# Nanobody variants against a Sphingomonas transposase zinc finger

The target is the zinc finger of transposase IS204/IS1001/IS1096/IS1165 from Sphingomonas.

Target sequence: MGANTRLDSLSDLIKHKANVKLICPCGRVHIFDAERLNRYALLRSWNTQLEALRYRVRCTECQGRGVRLKATPEPPTLADPFPRTEVEWKRLHRRLRG

Starting nanobody, numbered sequentially along the chain: EVQLVESGGGLVQPGGSLRLSCAASGFTISTYVMSWVRQAPGKGLEWIGTIWASGNIGYNPSLKSLVTISRDNSKNTLYLQMNSLRAEDTATYYCAALDTTYPEAIEGLFPYWGQGTTVTVSS

The predicted pose of the binder on its target:
């Protein structure tokens, strides 16, 4: 079979060098780095389908009812909360596990 | 620059009350999304509640009757009032912060955390 163009999960997005665009009804838009979001979701043992992930995210402006997540080729928004170093990832992992 | 320092933890008897403080420096707390989170020994993180920059407060429904979140902007301090404490409330309590340059809150992911303050509920 040829390449699958389905863009429903974080692994699909990463394969196609896409990121995750959050669209809030209040008008705010943010683009998450798909690879870092996927790494975090896996640490939390979350379902990485975009439709499942939208329930894990809330808009900081309107507190986030009805956000949508979709694939985008656009680069991530510069301000993001993800760890940048392995030390920071390890610290986060320890905090999450208890 | 951003620092969060929790205080007010300690040993308390069942049925007692305790107020925890989170002193913030390096930012103005009224411009951040602030949360209280706890971790009982050997357990994962449990969200207690969030105060948004607007002043709106959301609580974990399981804990809503037991806790009150407030802030004092003149002291740049976040508070957690806990009442009717039980042994199951024994935990390390953290405050966590996300500035509004992050347009979204991802569950359990904050760039800034305090060191935690330990509450022990025991006879």
């Amino acid at each position: 079979m040829g390449a699958n163009t389905r863009l429903d999960s974080l692994s699909d997005l990463i394969k196609h060098k896409a990121n995750v665009k959050l669209i809030c009804p209040c008008g705010r838009v943010h683009i998450f780095d798909a690879e870092r979001l996927n790494r975090y979701a896996l640490l939390r043992s979350w379902n990485t389908q975009l439709e499942a992930l939208r329930y894990r995210v809330r808009c900081t402006e309107c507190q986030g009812r009805g956000v949508r997540l979709k694939a985008t080729p656009e680069p991530p928004t510069l301000a993001d909360p993800f760890p940048r170093t392995e030390v920071e990832w390890k610290r986060l992992h320890r905090r999450l596990r208890g | 620059e951003v620092q969060l320092v929790e205080s007010g933890g300690g040993l308390v008897q069942p049925g007692g009350s305790l107020r925890l403080s989170c002193a913030a420096s390096g930012f103005t707390i009224s411009t951040y999304v602030m949360s209280w989170v706890r971790q009982a020994p050997g357990k994962g993180l449990e969200w207690i509640g969030t105060i948004w920059a607007s002043g709106n407060i959301g609580y974990n429904p399981s804990l809503k009757s037991l806790v009150t979140i407030s802030r004092d902007n003149s002291k740049n301090t976040l508070y957690l009032q806990m009442n009717s404490l039980r042994a199951e409330d024994t935990a390390t309590y953290y405050c966590a912060a996300l500035d509004t340059t992050y347009p979204e809150a991802i569950e359990g992911l904050f760039p800034y955390w305090g060191q935690g303050t330990t509450v022990t509920v025991s006879s």

All structures and binding changes are computed predictions, not laboratory measurements.

## CDR3 and CDR2 around target Arg58 and Thr60

The first variant combines p.Thr101Lys and p.Pro103Gly in the binder's CDR3, and predicted affinity rises. Lys101 makes no steady contact, where threonine grazed target Ala79. Gly103 gives up proline's packing against target His30 but still hydrogen-bonds to target Thr60. Binder Glu104 and Glu107 gain salt bridges to target Arg28 and Arg44, respectively, perhaps because the loop is more flexible. Neither edit can be credited alone, and both carry forward in the incumbent, the best design so far.

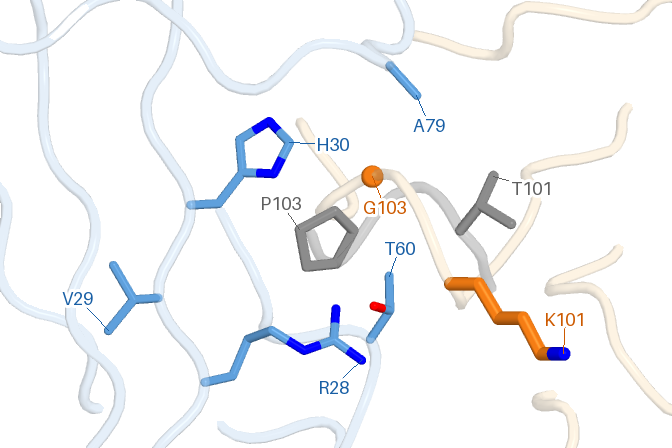
The edits p.Thr101Lys and p.Pro103Gly, old side chains in gray and new in orange, with target Arg28, His30, Thr60 and Ala79 in blue. Here and below, any dashes link polar atoms that lie close in one sampled model; the text goes by what most predictions agree on, which may be fewer bonds.

Pairing p.Gly58Asp in CDR2 with p.Ala105Leu in CDR3 has a positive predicted effect. Binder Asp58 forms a salt bridge with target Arg58, where glycine had no steady contact, while Leu105 keeps alanine's backbone hydrogen bond to that arginine. The charge pair is a plausible but unisolated cause. Both edits join the incumbent.

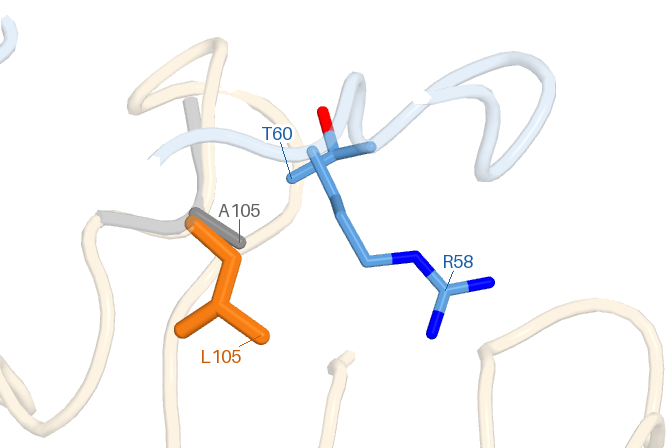
The edit p.Ala105Leu beside target Arg58 and Thr60.

With p.Trp52Tyr in CDR2, predicted affinity falls. Tryptophan lies against target Arg58 and Gln63, whereas tyrosine retains only the glutamine. The larger ring probably offers the arginine a better surface, and the incumbent keeps Trp52.

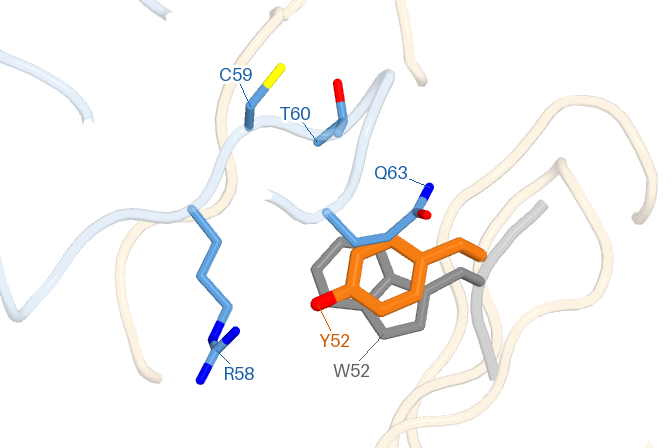
The edit p.Trp52Tyr with target Arg58, Thr60 and Gln63.

The edit p.Leu105Tyr raises predicted affinity and enters the incumbent. The backbone bond to target Arg58 persists, and the ring adds no steady contact of its own. The benefit may be indirect, as binder Glu104 now touches target Val67 and binder Ile106 reaches target Leu37.

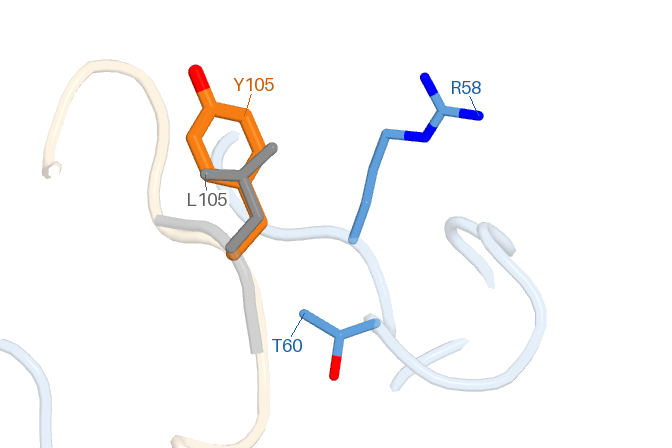
The edit p.Leu105Tyr near target Arg58 and Thr60.

## CDR3 at the aromatic patch around target Tyr40

For p.Ile106Tyr, the predicted effect is strongly negative. Isoleucine nestles among target Phe32, Leu37, Tyr40, Trp46 and Phe82. Tyrosine picks up target Val57 but loses Phe32 and Tyr40, suggesting that this hydrophobic pocket suits a compact, branched side chain better than a long ring with a polar tip.

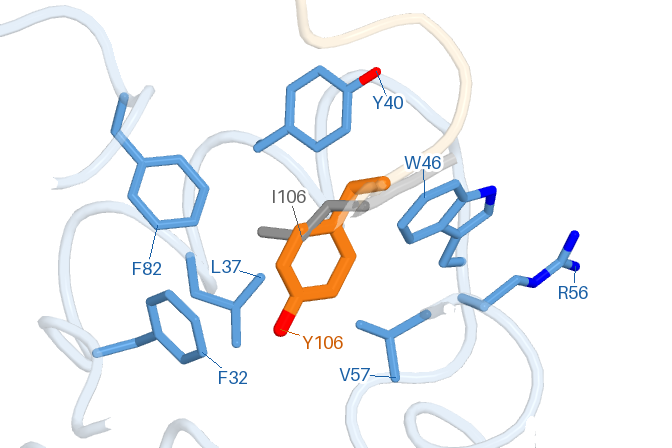
The edit p.Ile106Tyr among target Phe32, Leu37, Tyr40, Trp46 and Phe82.

When p.Gly108Asn and p.Leu109Arg come together, predicted affinity falls sharply. In the incumbent, both positions hydrogen-bond through their backbones to target Tyr40, and Leu109 rests against target Tyr40, Pro81 and Phe82. The variant cannot be placed reliably, so its contacts are unknown. Crowding at 108 or charge on a nonpolar surface at 109 could be responsible.

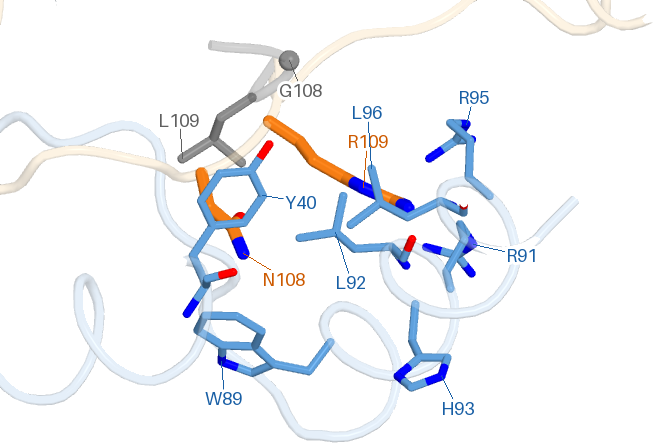
The edits p.Gly108Asn and p.Leu109Arg, overlaid on the incumbent's pose, with target Tyr40, Leu92, Arg95 and Leu96.

## The CDR2 edge and the flanks of CDR3

Combining p.Ser54Lys in CDR2 with p.Tyr102Arg in CDR3 lowers predicted affinity. Lys54 trades serine's hydrogen bond to target Gln63 for a salt bridge and a hydrogen bond with target Glu61. Arg102 abandons tyrosine's packing along target Ala79, Asp80 and Pro81 and sits near target Arg84. Lost packing and charge repulsion may outweigh the new bridge.

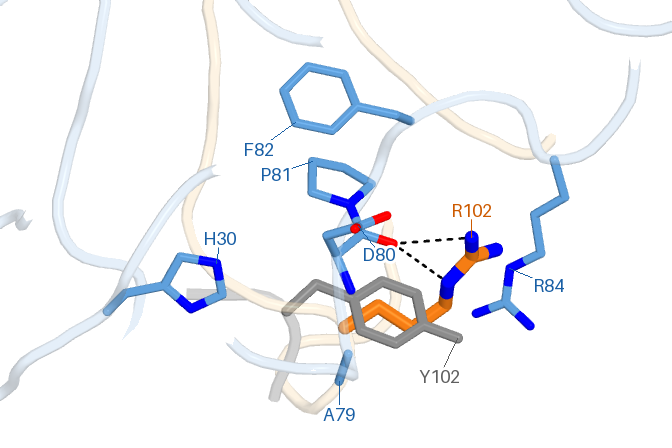
The edit p.Tyr102Arg with target Ala79, Asp80, Pro81 and Arg84.

The variant carrying p.Asn56Tyr in CDR2 and p.Leu109Val in CDR3 shows a large fall in predicted affinity. Tyr56 only brushes target Arg58 and Gln63, and the hydrogen bonds from binder Asn56 and Ser54 to that glutamine disappear. Val109 keeps leucine's packing partners but loses the backbone bond to target Tyr40. Either site could account for the fall.

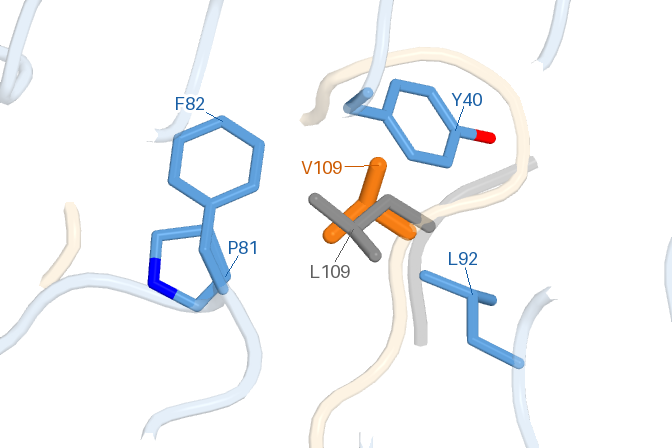
The edit p.Leu109Val beside target Tyr40, Pro81 and Phe82.

With p.Gly103Ser alongside p.Leu109Val, the predicted effect is strongly negative. Ser103 engages target His30 in place of glycine's backbone bond to target Arg28, and Val109 again lacks the bond to target Tyr40. The shared valine is a reasonable suspect, although it is never tested alone.

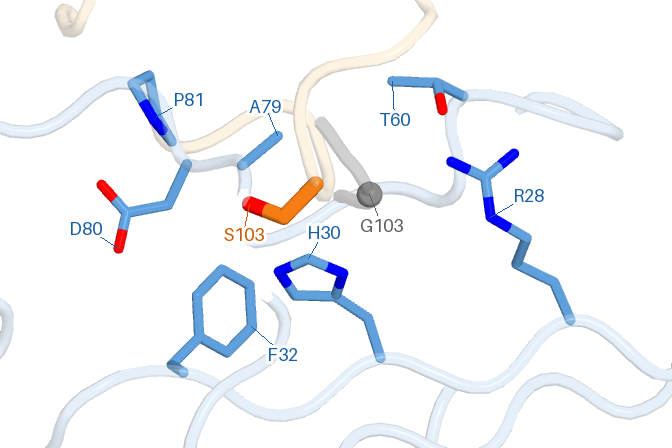
The edit p.Gly103Ser near target Arg28, His30 and Thr60.

## CDR2 facing target Gln63

Under p.Trp52His and p.Ser54Thr, predicted affinity falls steeply. His52 still touches target Arg58 and Gln63, and Thr54 preserves serine's hydrogen bond to the glutamine, although binder Asn56 loses its own. Such similar contacts explain the size of the fall poorly; the smaller ring may simply cover less surface.

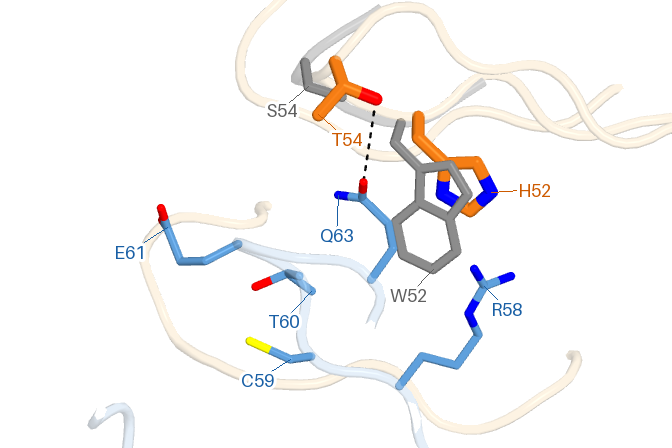
The edits p.Trp52His and p.Ser54Thr with target Arg58, Glu61 and Gln63.

On its own, p.Trp52Thr has a large negative predicted effect. Threonine keeps the contact with target Gln63 but not with target Arg58. Binder Tyr105 now leans on that arginine, apparently without making up for tryptophan's broad face.

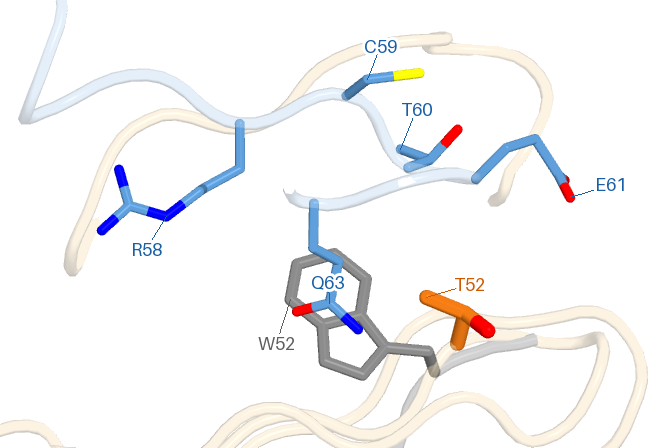
The edit p.Trp52Thr beside target Arg58, Thr60 and Gln63.

## Polar and charged contacts of CDR3 and CDR2

At the base of CDR3, p.Leu98Lys makes predicted affinity fall sharply. Leucine only skims target Thr60 and Pro81, and lysine has no steady target contact. Binder Tyr102, however, loses its packing against target Asp80 and Pro81, which suggests that Leu98 helps shape the loop.

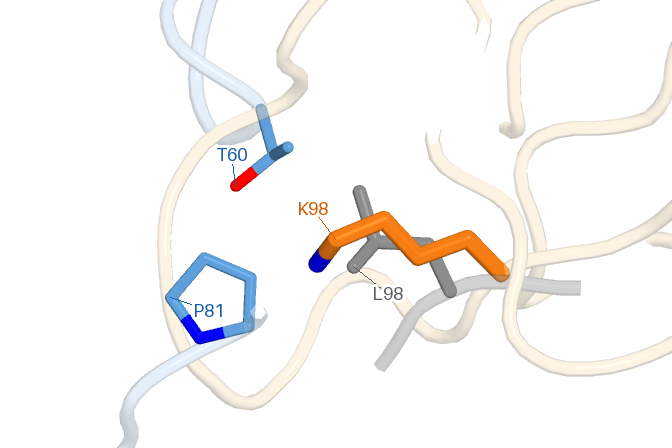
The edit p.Leu98Lys near target Thr60 and Pro81.

The predicted effect of p.Gly103Leu with p.Glu104Asp is strongly negative. Leu103 meets target His30 but loses glycine's bond to target Arg28. The shorter Asp104 stays against target Leu22 and Phe32, exchanging target Arg58 and Val67 for Val57 and a hydrogen bond to His30. Charge is conserved, so added bulk at 103 or reduced reach at 104 is the likelier cause.

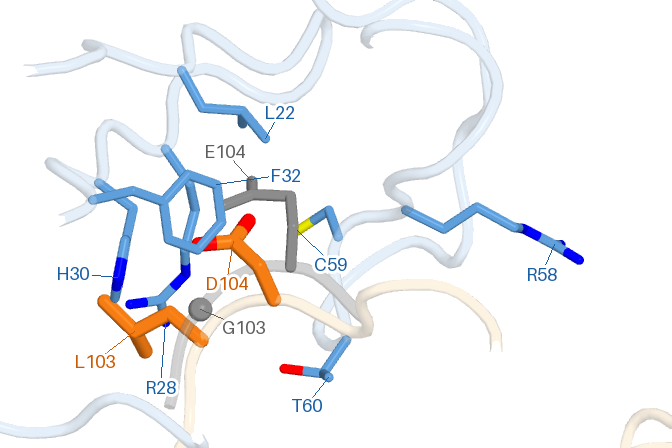
The edits p.Gly103Leu and p.Glu104Asp with target Leu22, Arg28, His30, Phe32 and Arg58.

Shortening a CDR3 acid through p.Glu107Asp brings a steep fall in predicted affinity. Backbone bonds to target Tyr40, Arg44 and Arg56 survive, but the salt bridge moves from target Arg56 to Arg65. Binder Thr100 and Gly103 also lose their bonds to target Arg28. Glutamate's extra length seems to determine which arginine it pairs with.

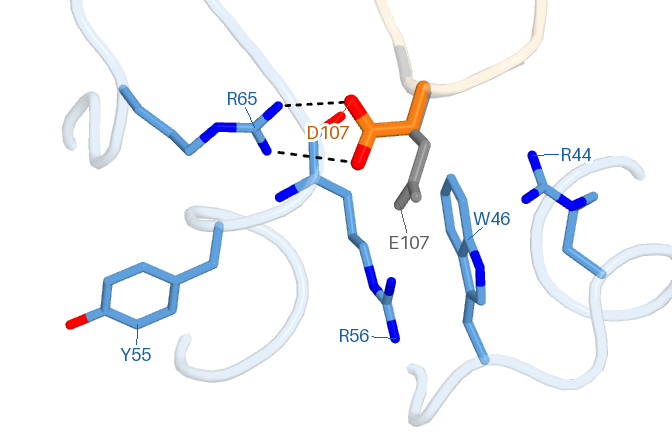
The edit p.Glu107Asp among target Arg44, Trp46, Arg56 and Arg65.

In CDR2, p.Trp52Asp lowers predicted affinity greatly. Aspartate hydrogen-bonds to target Gln63 but neither covers target Arg58, as tryptophan does, nor forms a salt bridge with it. Binder Ser54 and Asn56 lose their bonds to the glutamine. Aromatic surface appears to matter more here than complementary charge.

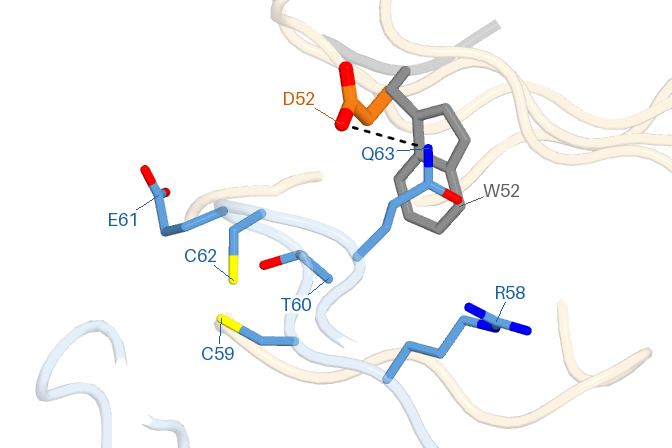
The edit p.Trp52Asp with target Arg58, Glu61 and Gln63.

For p.Gly103His in CDR3, the predicted effect is negative. Histidine replaces glycine's backbone bond to target Arg28 with side-chain packing and a hydrogen bond, and stays bonded to target Thr60. Elsewhere, binder Ser54 loses target Gln63 and binder Glu104 loses target Val67. The added bulk may gain local contacts at the expense of the wider fit.

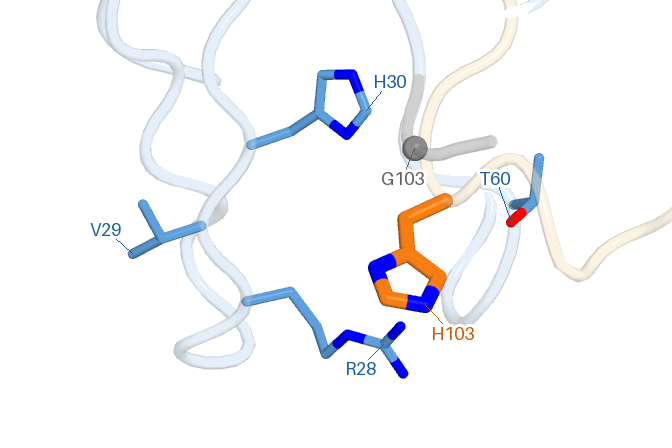
The edit p.Gly103His beside target Arg28, His30 and Thr60.

## The interface as a whole

The best design is the fourth variant, which differs from the start by p.Gly58Asp, p.Thr101Lys, p.Pro103Gly and p.Ala105Tyr. Its predicted affinity is far higher than the starting nanobody's, and its interface is modelled with confidence.

Final sequence: EVQLVESGGGLVQPGGSLRLSCAASGFTISTYVMSWVRQAPGKGLEWIGTIWASGNIDYNPSLKSLVTISRDNSKNTLYLQMNSLRAEDTATYYCAALDTKYGEYIEGLFPYWGQGTTVTVSS

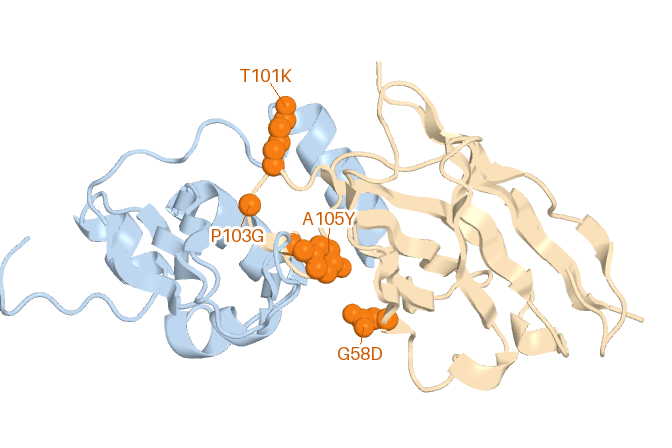
The final complex, target in pale blue and binder in pale orange, with side chains that differ from the start as orange spheres.

The predictions favor a binder whose CDR3 carries the interface through backbone hydrogen bonds and closely fitted side chains. Ile106 fills the aromatic pocket, Glu107 reaches target Arg56, tyrosine outperforms leucine at 105, and hydrophobic Leu98 appears to support the loop. Glycine is preferred at 103. Paired edits suggest, less firmly, keeping aromatic Tyr102, the longer acid Glu104, small Gly108 and nonpolar Leu109.

In CDR2, the predictions favor the broad ring of Trp52 against target Arg58 and Gln63. They also lean toward an acid at binder position 58 to pair with that arginine, and small polar residues at 54 and 56 to bond with the glutamine. The changes to avoid are smaller side chains at 52, lysine at 98, bulk at 103, tyrosine at 106 and a shortened acid at 107.